Engineer: The target is a DUF5659 domain-containing protein, and the binder is an antibody Fv. The site is chemically mixed: a helix and neighbouring strands put oily side chains right beside positive charges and polar groups. A binder has to cover the oil without leaving the charges unanswered. Residues are numbered straight along each chain, not by an antibody scheme.

Target sequence: MNNKESKVIVTDKTQLIYLTSKGIKPNDVNRVGNQVQVTYNYDEYFKKANLDFMTDSQFKDYRMAEKTVEQLLRTTI

Starting heavy-chain and light-chain sequences: VH: QVQLVQSGAEVKKPGASVKVSCKASGYTSNFYFIHWVRQAPGQGLEWIGEFLILTPLTNYNEKFKSKATMTVDTSTNTAYMELSSLRSEDTAVYYCASEHLDDSSGALDYWGQGTLVTVSS VL: DIQMTQSPSSLSASVGDRVTITCSASSSISYVYWYQQKPGKAPKLLIYDTSKLASGVPSRFSGSGSGTDYTFTISSLQPEDIATYYCQQLYGNYLTFGQGTKVEIK

Predicted complex (target, then binder):
């Protein structure tokens, strides 16, 4: 069933940066408590960019590297 | 190193407008807010609004929605705040400050040096 | 919408004294942030997430609290601590500062 608002919330930094690099325009930003939530239209442009993000091996490699660096920073202090 | 460098002091007459700039450098991503905060002489800190650089989306303090307009030029990493219809009570130091959402969410961890805007007739 | 009421508005203490500043929120919040501002300078973050020291901040500074009541403490006041201190909250889409506390040395 298509959601009649056809919107999606994104909170992941790497995903937000990727969507921005592809020219996908957000609707709004809100804070729920301390969490920042960015809302997008769930249209064909968003769907394609998001699919590319999820399947792109370069971004998979980037995301794995990002987690490794986060772990390294936590353990080296 | 993260730095916020603001434009120089301004002297304006009542009714004029002013545009203050805040050039950001040293950030590793566009996932941060720039906040604008003012401080009238001898007074406390007053939040004007926030601007999410990545998107660019804004949230304003309701008091300032008709006074301030925040924009960004992402090609130069420069945030701007324009103040319209200046009055003498708008005389203040205007700060930009950044909020990183990766680690210090909610905190204004880096501040510009401030821009004095003086409104006098 | 959440107001932060800071107390006291000013205080005077001797070097070595323990100094306590309180900040009360008009409704429950998750975290408070504390700033030091010296005359003619931009504010500097001291405490984030209620109790965590910002990088390079001396351990004599501390913070605590929850819900609506938050406390900032200088365990042993030093001459360089002359400043105005501000609490701040950012819960939801609205950031507010306390009114400030001016700290002086006797």
């Amino acid at each position: 069933m298509n959601n009649k608002e056809s919107k999606v919330i994104v909170t992941d930094k790497t995903q937000l940066i990727y969507l921005t690099s592809k020219g996908i325009k957000p609707n709004d930003v809100n804070r729920v408590g301390n969490q920042v939530q960015v809302t997008y239209n769930y249209d064909e442009y968003f769907k394609k960019a998001n699919l590319d993000f999820m399947t792109d091996s370069q971004f998979k490699d980037y995301r794995m590297a990002e987690k490794t660096v986060e772990q390294l920073l936590r353990t080296t202090i | 190193q993260v730095q916020l460098v603001q434009s120089g002091a301004e002297v304006k007459k009542p009714g004029a407008s002013v545009k203050v700039s805040c050039k950001a450098s040293g950030y590793t991503s566009n996932f941060y807010f720039i906040h604008w905060v003012r401080q009238a002489p001898g007074q406390g800190l007053e939040w004007i609004g926030e601007f999410l650089i990545l998107t660019p989306l804004t949230n304003y303090n309701e008091k300032f929605k008709s006074k301030a307009t925040m924009t960004v030029d992402t090609s130069t990493n420069t945030a701007y705040m324009e103040l319209s219809s200046l009055r003498s009570e708008d005389t203040a130091v205007y700060y930009c400050a950044s909020e990183h959402l990766d680690d210090s969410s909610g905190a204004l961890d880096y501040w510009g040096q401030g821009t004095l805007v003086t409104v006098s007739s | 919408d959440i107001q932060m009421t800071q107390s006291p508005s000013s205080l005077s203490a001797s070097v070595g004294d323990r100094v306590t500043i309180t900040c009360s929120a008009s409704s429950s919040i998750s975290y408070v942030y504390w700033y030091q501002q010296k005359p003619g300078k931009a504010p500097k973050l001291l405490i984030y997430d209620t109790s965590k020291l910002a990088s390079g901040v001396p351990s004599r500074f501390s913070g605590s609290g929850s819900g609506t009541d938050y406390t900032f403490t200088i365990s042993s006041l030093q001459p360089e601590d002359i400043a105005t201190y501000y609490c701040q909250q950012l819960y939801g889409n609205y950031l507010t500062f306390g009114q400030g506390t001016k700290v002086e040395i006797k």

Analyst: On the target, the helix carries Lys13, Leu16, Ile17 and Thr20, while the strands carry Val29, Arg31 and Val36. Structures and binding effects here are all computed, not measured, and may be wrong. The model finds no settled pose for the starting design, so its contacts can't be read.

Engineer: That start is the first baseline. Characterise the binding outcome of heavy-chain L52V + light-chain Y31T, in CDR-H2 and CDR-L1.

Analyst: With no reliable pose, I can't say what Leu52 or Tyr31 touches beforehand. Impaired binding is the prediction, so the baseline stays. The mutant has no dependable pose either. Both mutations trim side chains, which may cost contact area, but the contacts can't confirm that.

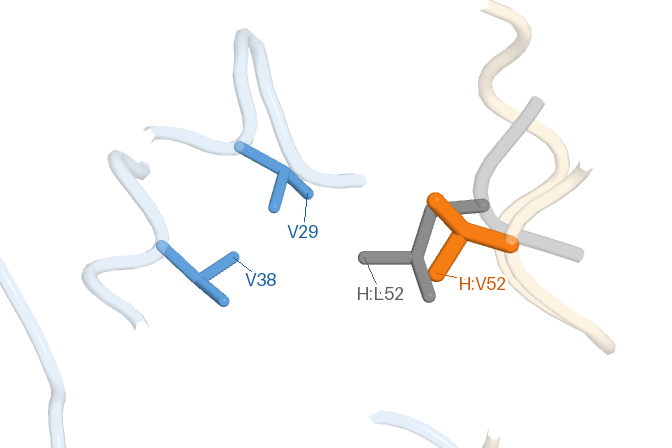
Heavy-chain L52V near target Val29 and Val38, with the old side chain in gray, the new one in orange and the target in blue. These views use one predicted model apiece and draw its polar contacts as dashes; the description keeps to bonds found in a majority of the models.

Engineer: Now heavy-chain F31Y alone, in CDR-H1. Is its effect on affinity enhancing, neutral or detrimental?

Analyst: Phe31's contacts are equally unreadable in the baseline. The mutation is predicted to be strongly enhancing, and this mutant becomes the baseline. A confident pose appears, with heavy-chain Tyr31 packing against target Lys13 and Leu16. Tyrosine keeps the aromatic ring and adds a polar hydroxyl, which probably suits a lysine sitting beside a leucine.

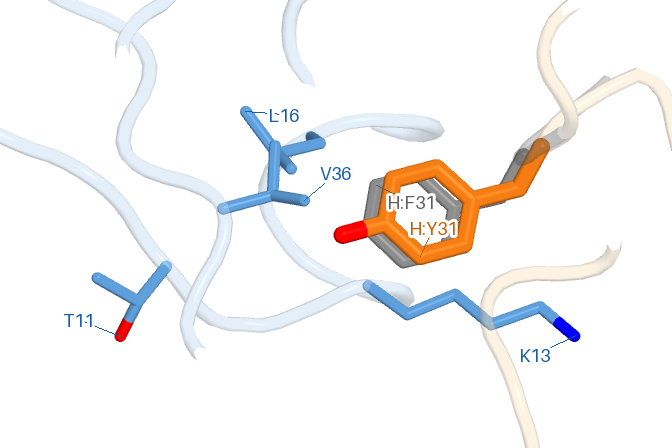
Heavy-chain F31Y near target Thr11, Lys13, Leu16 and Val36.

Engineer: Next, heavy-chain E99F in CDR-H3 + light-chain G92T in CDR-L3. What happens to the bound state?

Analyst: In the baseline, heavy-chain Glu99 forms a salt bridge with target Arg31, and light-chain Gly92 only grazes the same arginine. The bound state is predicted to be severely destabilised, and the baseline stays. No trustworthy contacts remain for either new residue. Phenylalanine can't supply the negative charge that pairs with Arg31, a likely factor, though G92T is not tested separately.

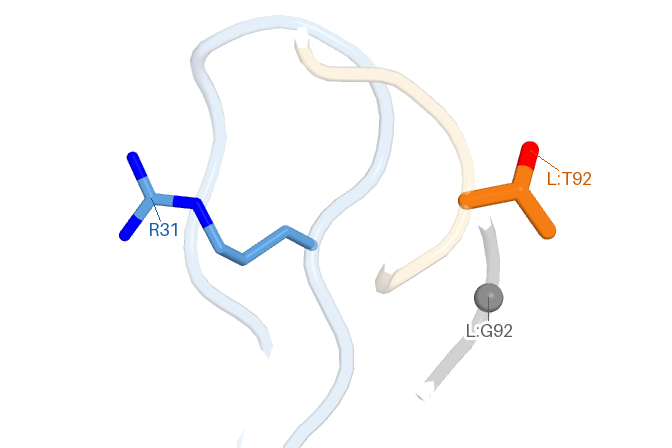
Light-chain G92T near target Arg31.

Engineer: Characterise heavy-chain S29D + G106K, in CDR-H1 and CDR-H3.

Analyst: Ser29 lightly touches target Lys13, and Gly106 lightly touches Arg31. Improved binding is predicted, by a clear margin, and the mutant becomes the baseline. Asp29 now forms a salt bridge with Lys13, and heavy-chain Asp102 packs there too. Lys106 makes only slight contact with target Asn34. Heavy-chain Tyr31 gives up Leu16 and Phe33 gives up Val29. The new opposite-charge pair is the likeliest benefit, but the two mutations aren't separated.

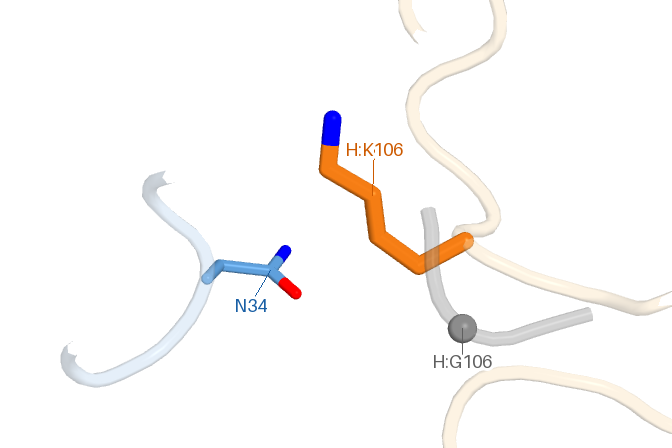
Heavy-chain G106K near target Asn34.

Engineer: Heavy-chain F33I in CDR-H1 + light-chain Y31S in CDR-L1: enhancing, neutral or detrimental?

Analyst: Heavy-chain Phe33 packs on target Arg31 and Val36, and light-chain Tyr31 packs on Asn34. The pair is predicted to be strongly detrimental, so the baseline is unchanged. The confident pose disappears. Both mutations remove an aromatic ring, which may be the cause, but the result can't be assigned to one of them.

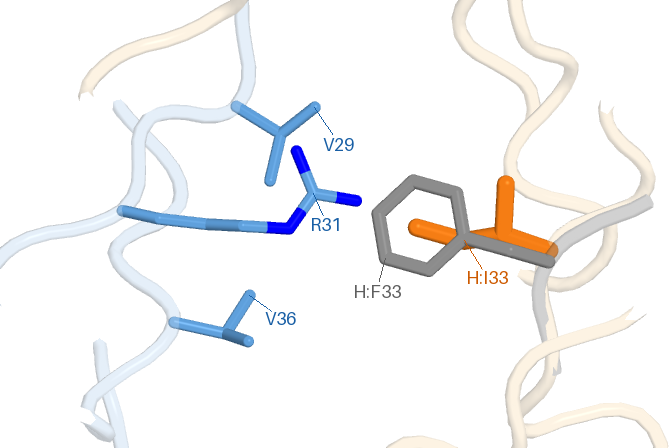
Heavy-chain F33I near target Val29, Arg31 and Val36.

Engineer: How does the bound state respond to heavy-chain L52V + N59K + K106G, with light-chain Y31M?

Analyst: In CDR-H2, Leu52 brushes target Val29 and Val38, while the Asn59 side chain hydrogen-bonds to the backbone of Val29. Heavy-chain Lys106 has its slight touch on Asn34, where light-chain Tyr31 also packs. The bound state is predicted to be severely destabilised, and the baseline holds. None of the four new residues has a dependable contact. Losing the Asn59 hydrogen bond may contribute, but four changes at once hide the cause.

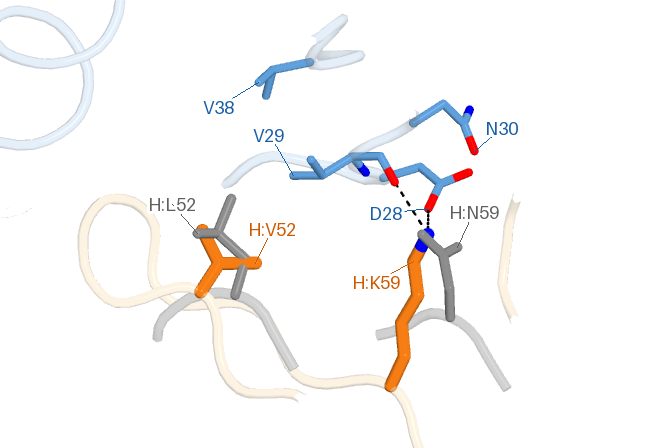
Heavy-chain L52V and N59K near target Asp28, Val29, Asn30 and Val38.

Engineer: Characterise heavy-chain K106L + light-chain Y31K.

Analyst: The old residues are the same Lys106 and Tyr31, both meeting target Asn34. Binding is predicted to be essentially unchanged, so the mutant is not carried forward. Leu106 packs on target Arg31 and Asn34, and light-chain Lys31 hydrogen-bonds to Asn34 and to the backbone of Gly33. Heavy-chain Tyr31 regains Leu16, and Phe33 and Leu52 pack on Val29, but Asp102 stops packing on Lys13. These gains and losses may roughly cancel.

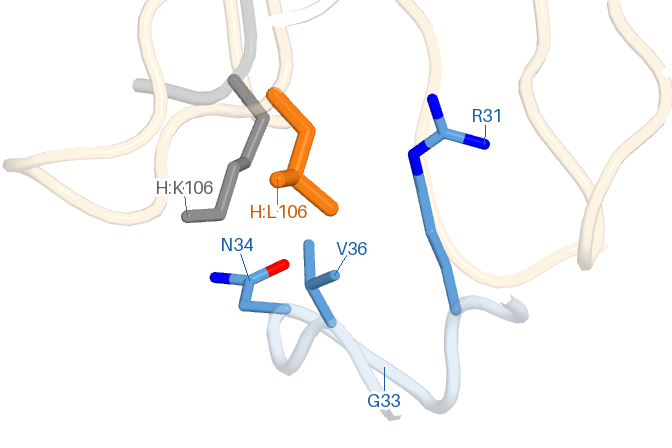
Heavy-chain K106L near target Arg31, Gly33, Asn34 and Val36.

Engineer: Light-chain N93M, alone in CDR-L3. How would you classify it?

Analyst: Asn93 packs on and hydrogen-bonds to target Asn30, and its side chain also hydrogen-bonds to the backbone of Arg31. The mutation is predicted to be detrimental, and the baseline stays. Met93 still packs on Asn30 and bonds to it through its own backbone, while light-chain Gly92 forms a backbone-to-backbone bond with Arg31. Heavy-chain Phe33 swaps Val36 for Val29, and light-chain Tyr31 packs on Gly33. With so much contact kept or replaced, the contacts don't clearly explain the drop.

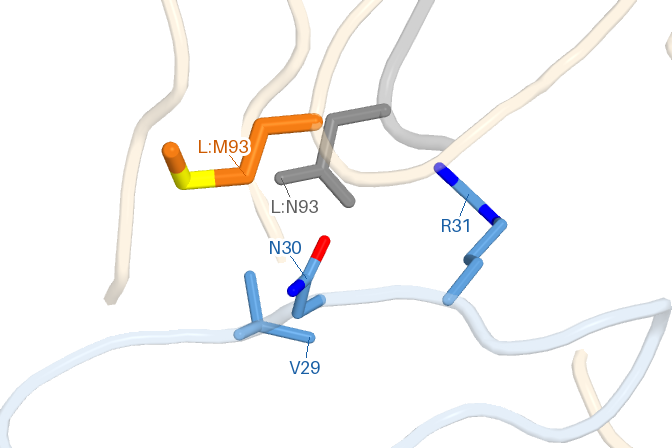
Light-chain N93M near target Val29, Asn30 and Arg31.

Engineer: What do heavy-chain F33W + L57H do to the bound state?

Analyst: Phe33 packs on target Arg31 and Val36. Leu57, in CDR-H2, packs along Pro26, Asn27, Asp28 and Val29. The bound state is predicted to be severely destabilised, so the baseline remains. Trp33 keeps Arg31 but trades Val36 for Val29. His57 hydrogen-bonds to Asp28 and still packs on Asp28 and Val29, but loses Pro26 and Asn27. Histidine is more polar than leucine, perhaps a poorer match for this stretch, yet the surviving contacts don't account for so large a fall.

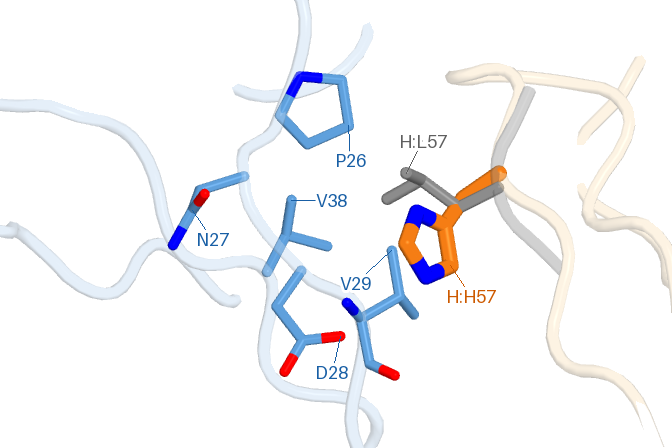
Heavy-chain L57H near target Pro26, Asn27, Asp28, Val29 and Val38.

Engineer: Characterise heavy-chain Y31E + N59Y + E99A + D102Q.

Analyst: In the baseline, Tyr31 packs on target Lys13, and Asp102 both packs on it and forms a salt bridge with it. Asn59 bonds to the Val29 backbone, and Glu99 pairs with Arg31. Severely impaired binding is predicted, and the baseline stays. All four lose their dependable contacts. E99A and D102Q delete negative charges that face positive ones, a plausible cause, though the mutations can't be ranked.

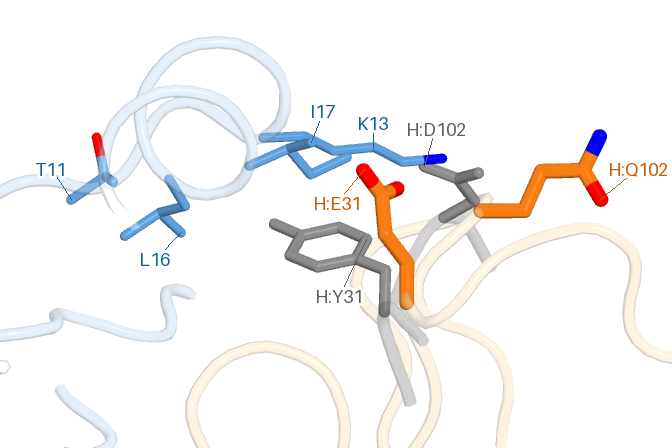
Heavy-chain Y31E and D102Q, laid onto the earlier design's pose, near target Thr11, Lys13, Leu16 and Ile17.

Engineer: Heavy-chain L54S + E99Y: enhancing, neutral or detrimental?

Analyst: Leu54, in CDR-H2, packs on target Leu16, Ile17 and Thr20, while Glu99 holds its salt bridge to Arg31. The pair is predicted to be strongly detrimental, so the baseline stands. No confident contacts remain at either position. Serine is small and polar where leucine covers oily helix residues, and tyrosine lacks glutamate's charge. Either loss could matter, and this mutant can't tell them apart.

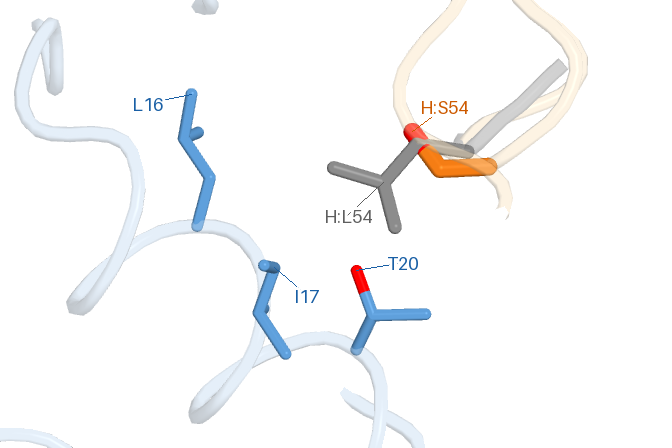
Heavy-chain L54S, laid onto the earlier design's pose, near target Leu16, Ile17 and Thr20.

Engineer: How does heavy-chain P56E, also in CDR-H2, affect the bound state?

Analyst: Pro56 has no lasting contact with the target. The bound state is predicted to be stabilised, plainly though not dramatically, and this mutant becomes the baseline. Glu56 has no lasting target contact either, so the contacts leave the gain unexplained.

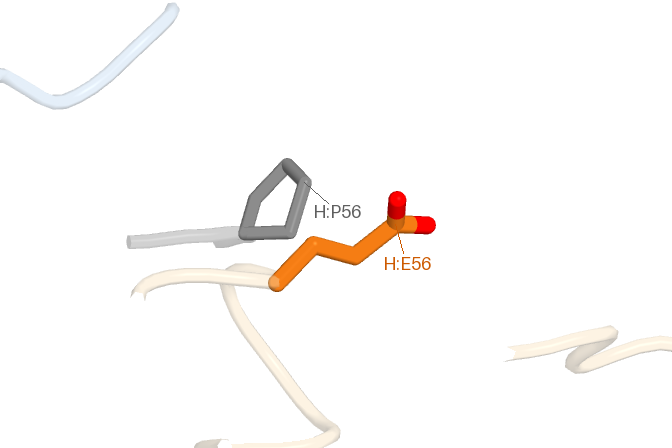
Heavy-chain P56E, with no target residue close enough to be drawn.

Engineer: Characterise heavy-chain L54T + light-chain L90E.

Analyst: Heavy-chain Leu54 covers target Leu16, Ile17 and Thr20. Light-chain Leu90, in CDR-L3, packs on Arg31. Severely impaired binding is predicted, and the baseline is kept. Neither replacement has a trustworthy contact. Threonine is smaller and more polar than leucine, which probably suits the oily helix face less well, but L90E may share the blame.

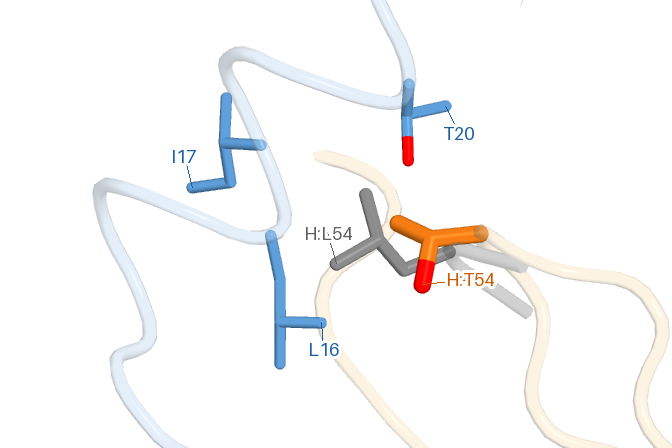
Heavy-chain L54T, laid onto the earlier design's pose, near target Leu16, Ile17 and Thr20.

Engineer: Now heavy-chain I34M + T58A + H100N + S105P, spanning all three heavy-chain CDRs. What is the effect on affinity?

Analyst: Ile34, Thr58 and Ser105 have no lasting target contacts, and His100 merely grazes Lys13. The set is predicted to be enhancing, by a clear margin, and becomes the baseline. Pro105 now packs on target Asn34, and heavy-chain Tyr31 again reaches Leu16. Met34, Ala58 and Asn100 make no steady contact. The added packing may help, but no single mutation earns the credit.

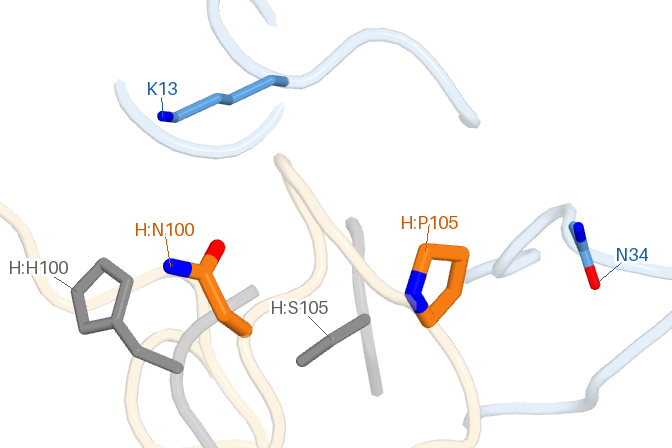
Heavy-chain H100N and S105P near target Lys13 and Asn34.

Engineer: And light-chain N93L: is the bound state stabilised, destabilised or unaltered?

Analyst: Asn93 hydrogen-bonds to target Asn30 and, through its side chain, to the backbone of Arg31. The bound state is predicted to be about unaltered, so the baseline stays. Leu93 only skims Val29, Asn30 and Arg31. Losing those hydrogen bonds therefore seems tolerable in this context, perhaps because oily contact compensates.

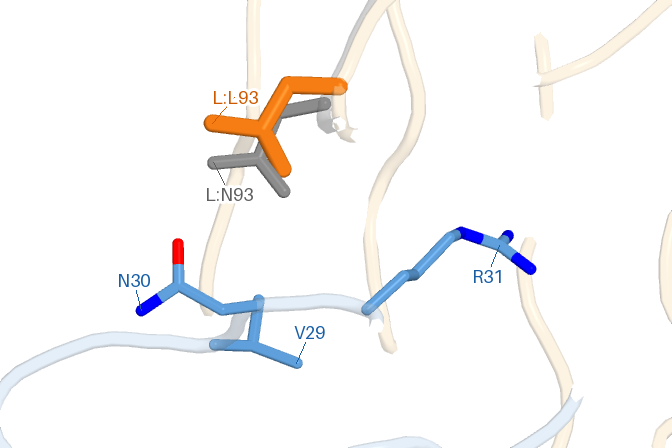
Light-chain N93L near target Val29, Asn30 and Arg31.

Engineer: Which design is best overall?

Analyst: The baseline carrying heavy-chain S29D + F31Y + I34M + P56E + T58A + H100N + S105P + G106K, with the light chain unchanged. It is predicted to be far better than the start, with a confident interface.

Final heavy-chain and light-chain sequences: VH: QVQLVQSGAEVKKPGASVKVSCKASGYTDNYYFMHWVRQAPGQGLEWIGEFLILTELANYNEKFKSKATMTVDTSTNTAYMELSSLRSEDTAVYYCASENLDDSPKALDYWGQGTLVTVSS VL: DIQMTQSPSSLSASVGDRVTITCSASSSISYVYWYQQKPGKAPKLLIYDTSKLASGVPSRFSGSGSGTDYTFTISSLQPEDIATYYCQQLYGNYLTFGQGTKVEIK

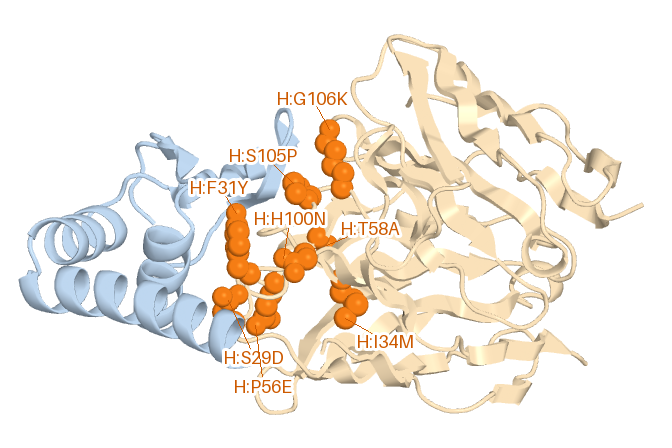
The whole final complex, with the target in pale blue, the binder in pale orange and the side chains that differ from the start as orange spheres.

Engineer: So what does this target want from a binder?

Analyst: The predictions favor a heavy-chain-led interface that answers each positive charge. Asp29 and Asp102 pair with target Lys13, and Glu50 and Glu99 pair with Arg31. Every replacement tried at Glu99 removes its charge and comes with a large predicted loss, though always alongside other mutations.

Between those charges, the site favors oily and aromatic side chains. Heavy-chain Tyr31 has the clearest support, because F31Y is tested alone. Leu54 covers the helix, and small polar substitutes there appear only in failing pairs. Phe33 and Leu57 look worth keeping on similar, unseparated evidence, as does Asn59 for its bond to the Val29 backbone.

Heavy-chain position 106 looks more forgiving, and light-chain Asn93 accepts leucine but not methionine, in different baselines. What to avoid, then, is stripping acids that face Lys13 or Arg31, or putting small polar groups over the helix's oily face. P56E adds a caution: a predicted gain can come from a residue that never steadily touches the target.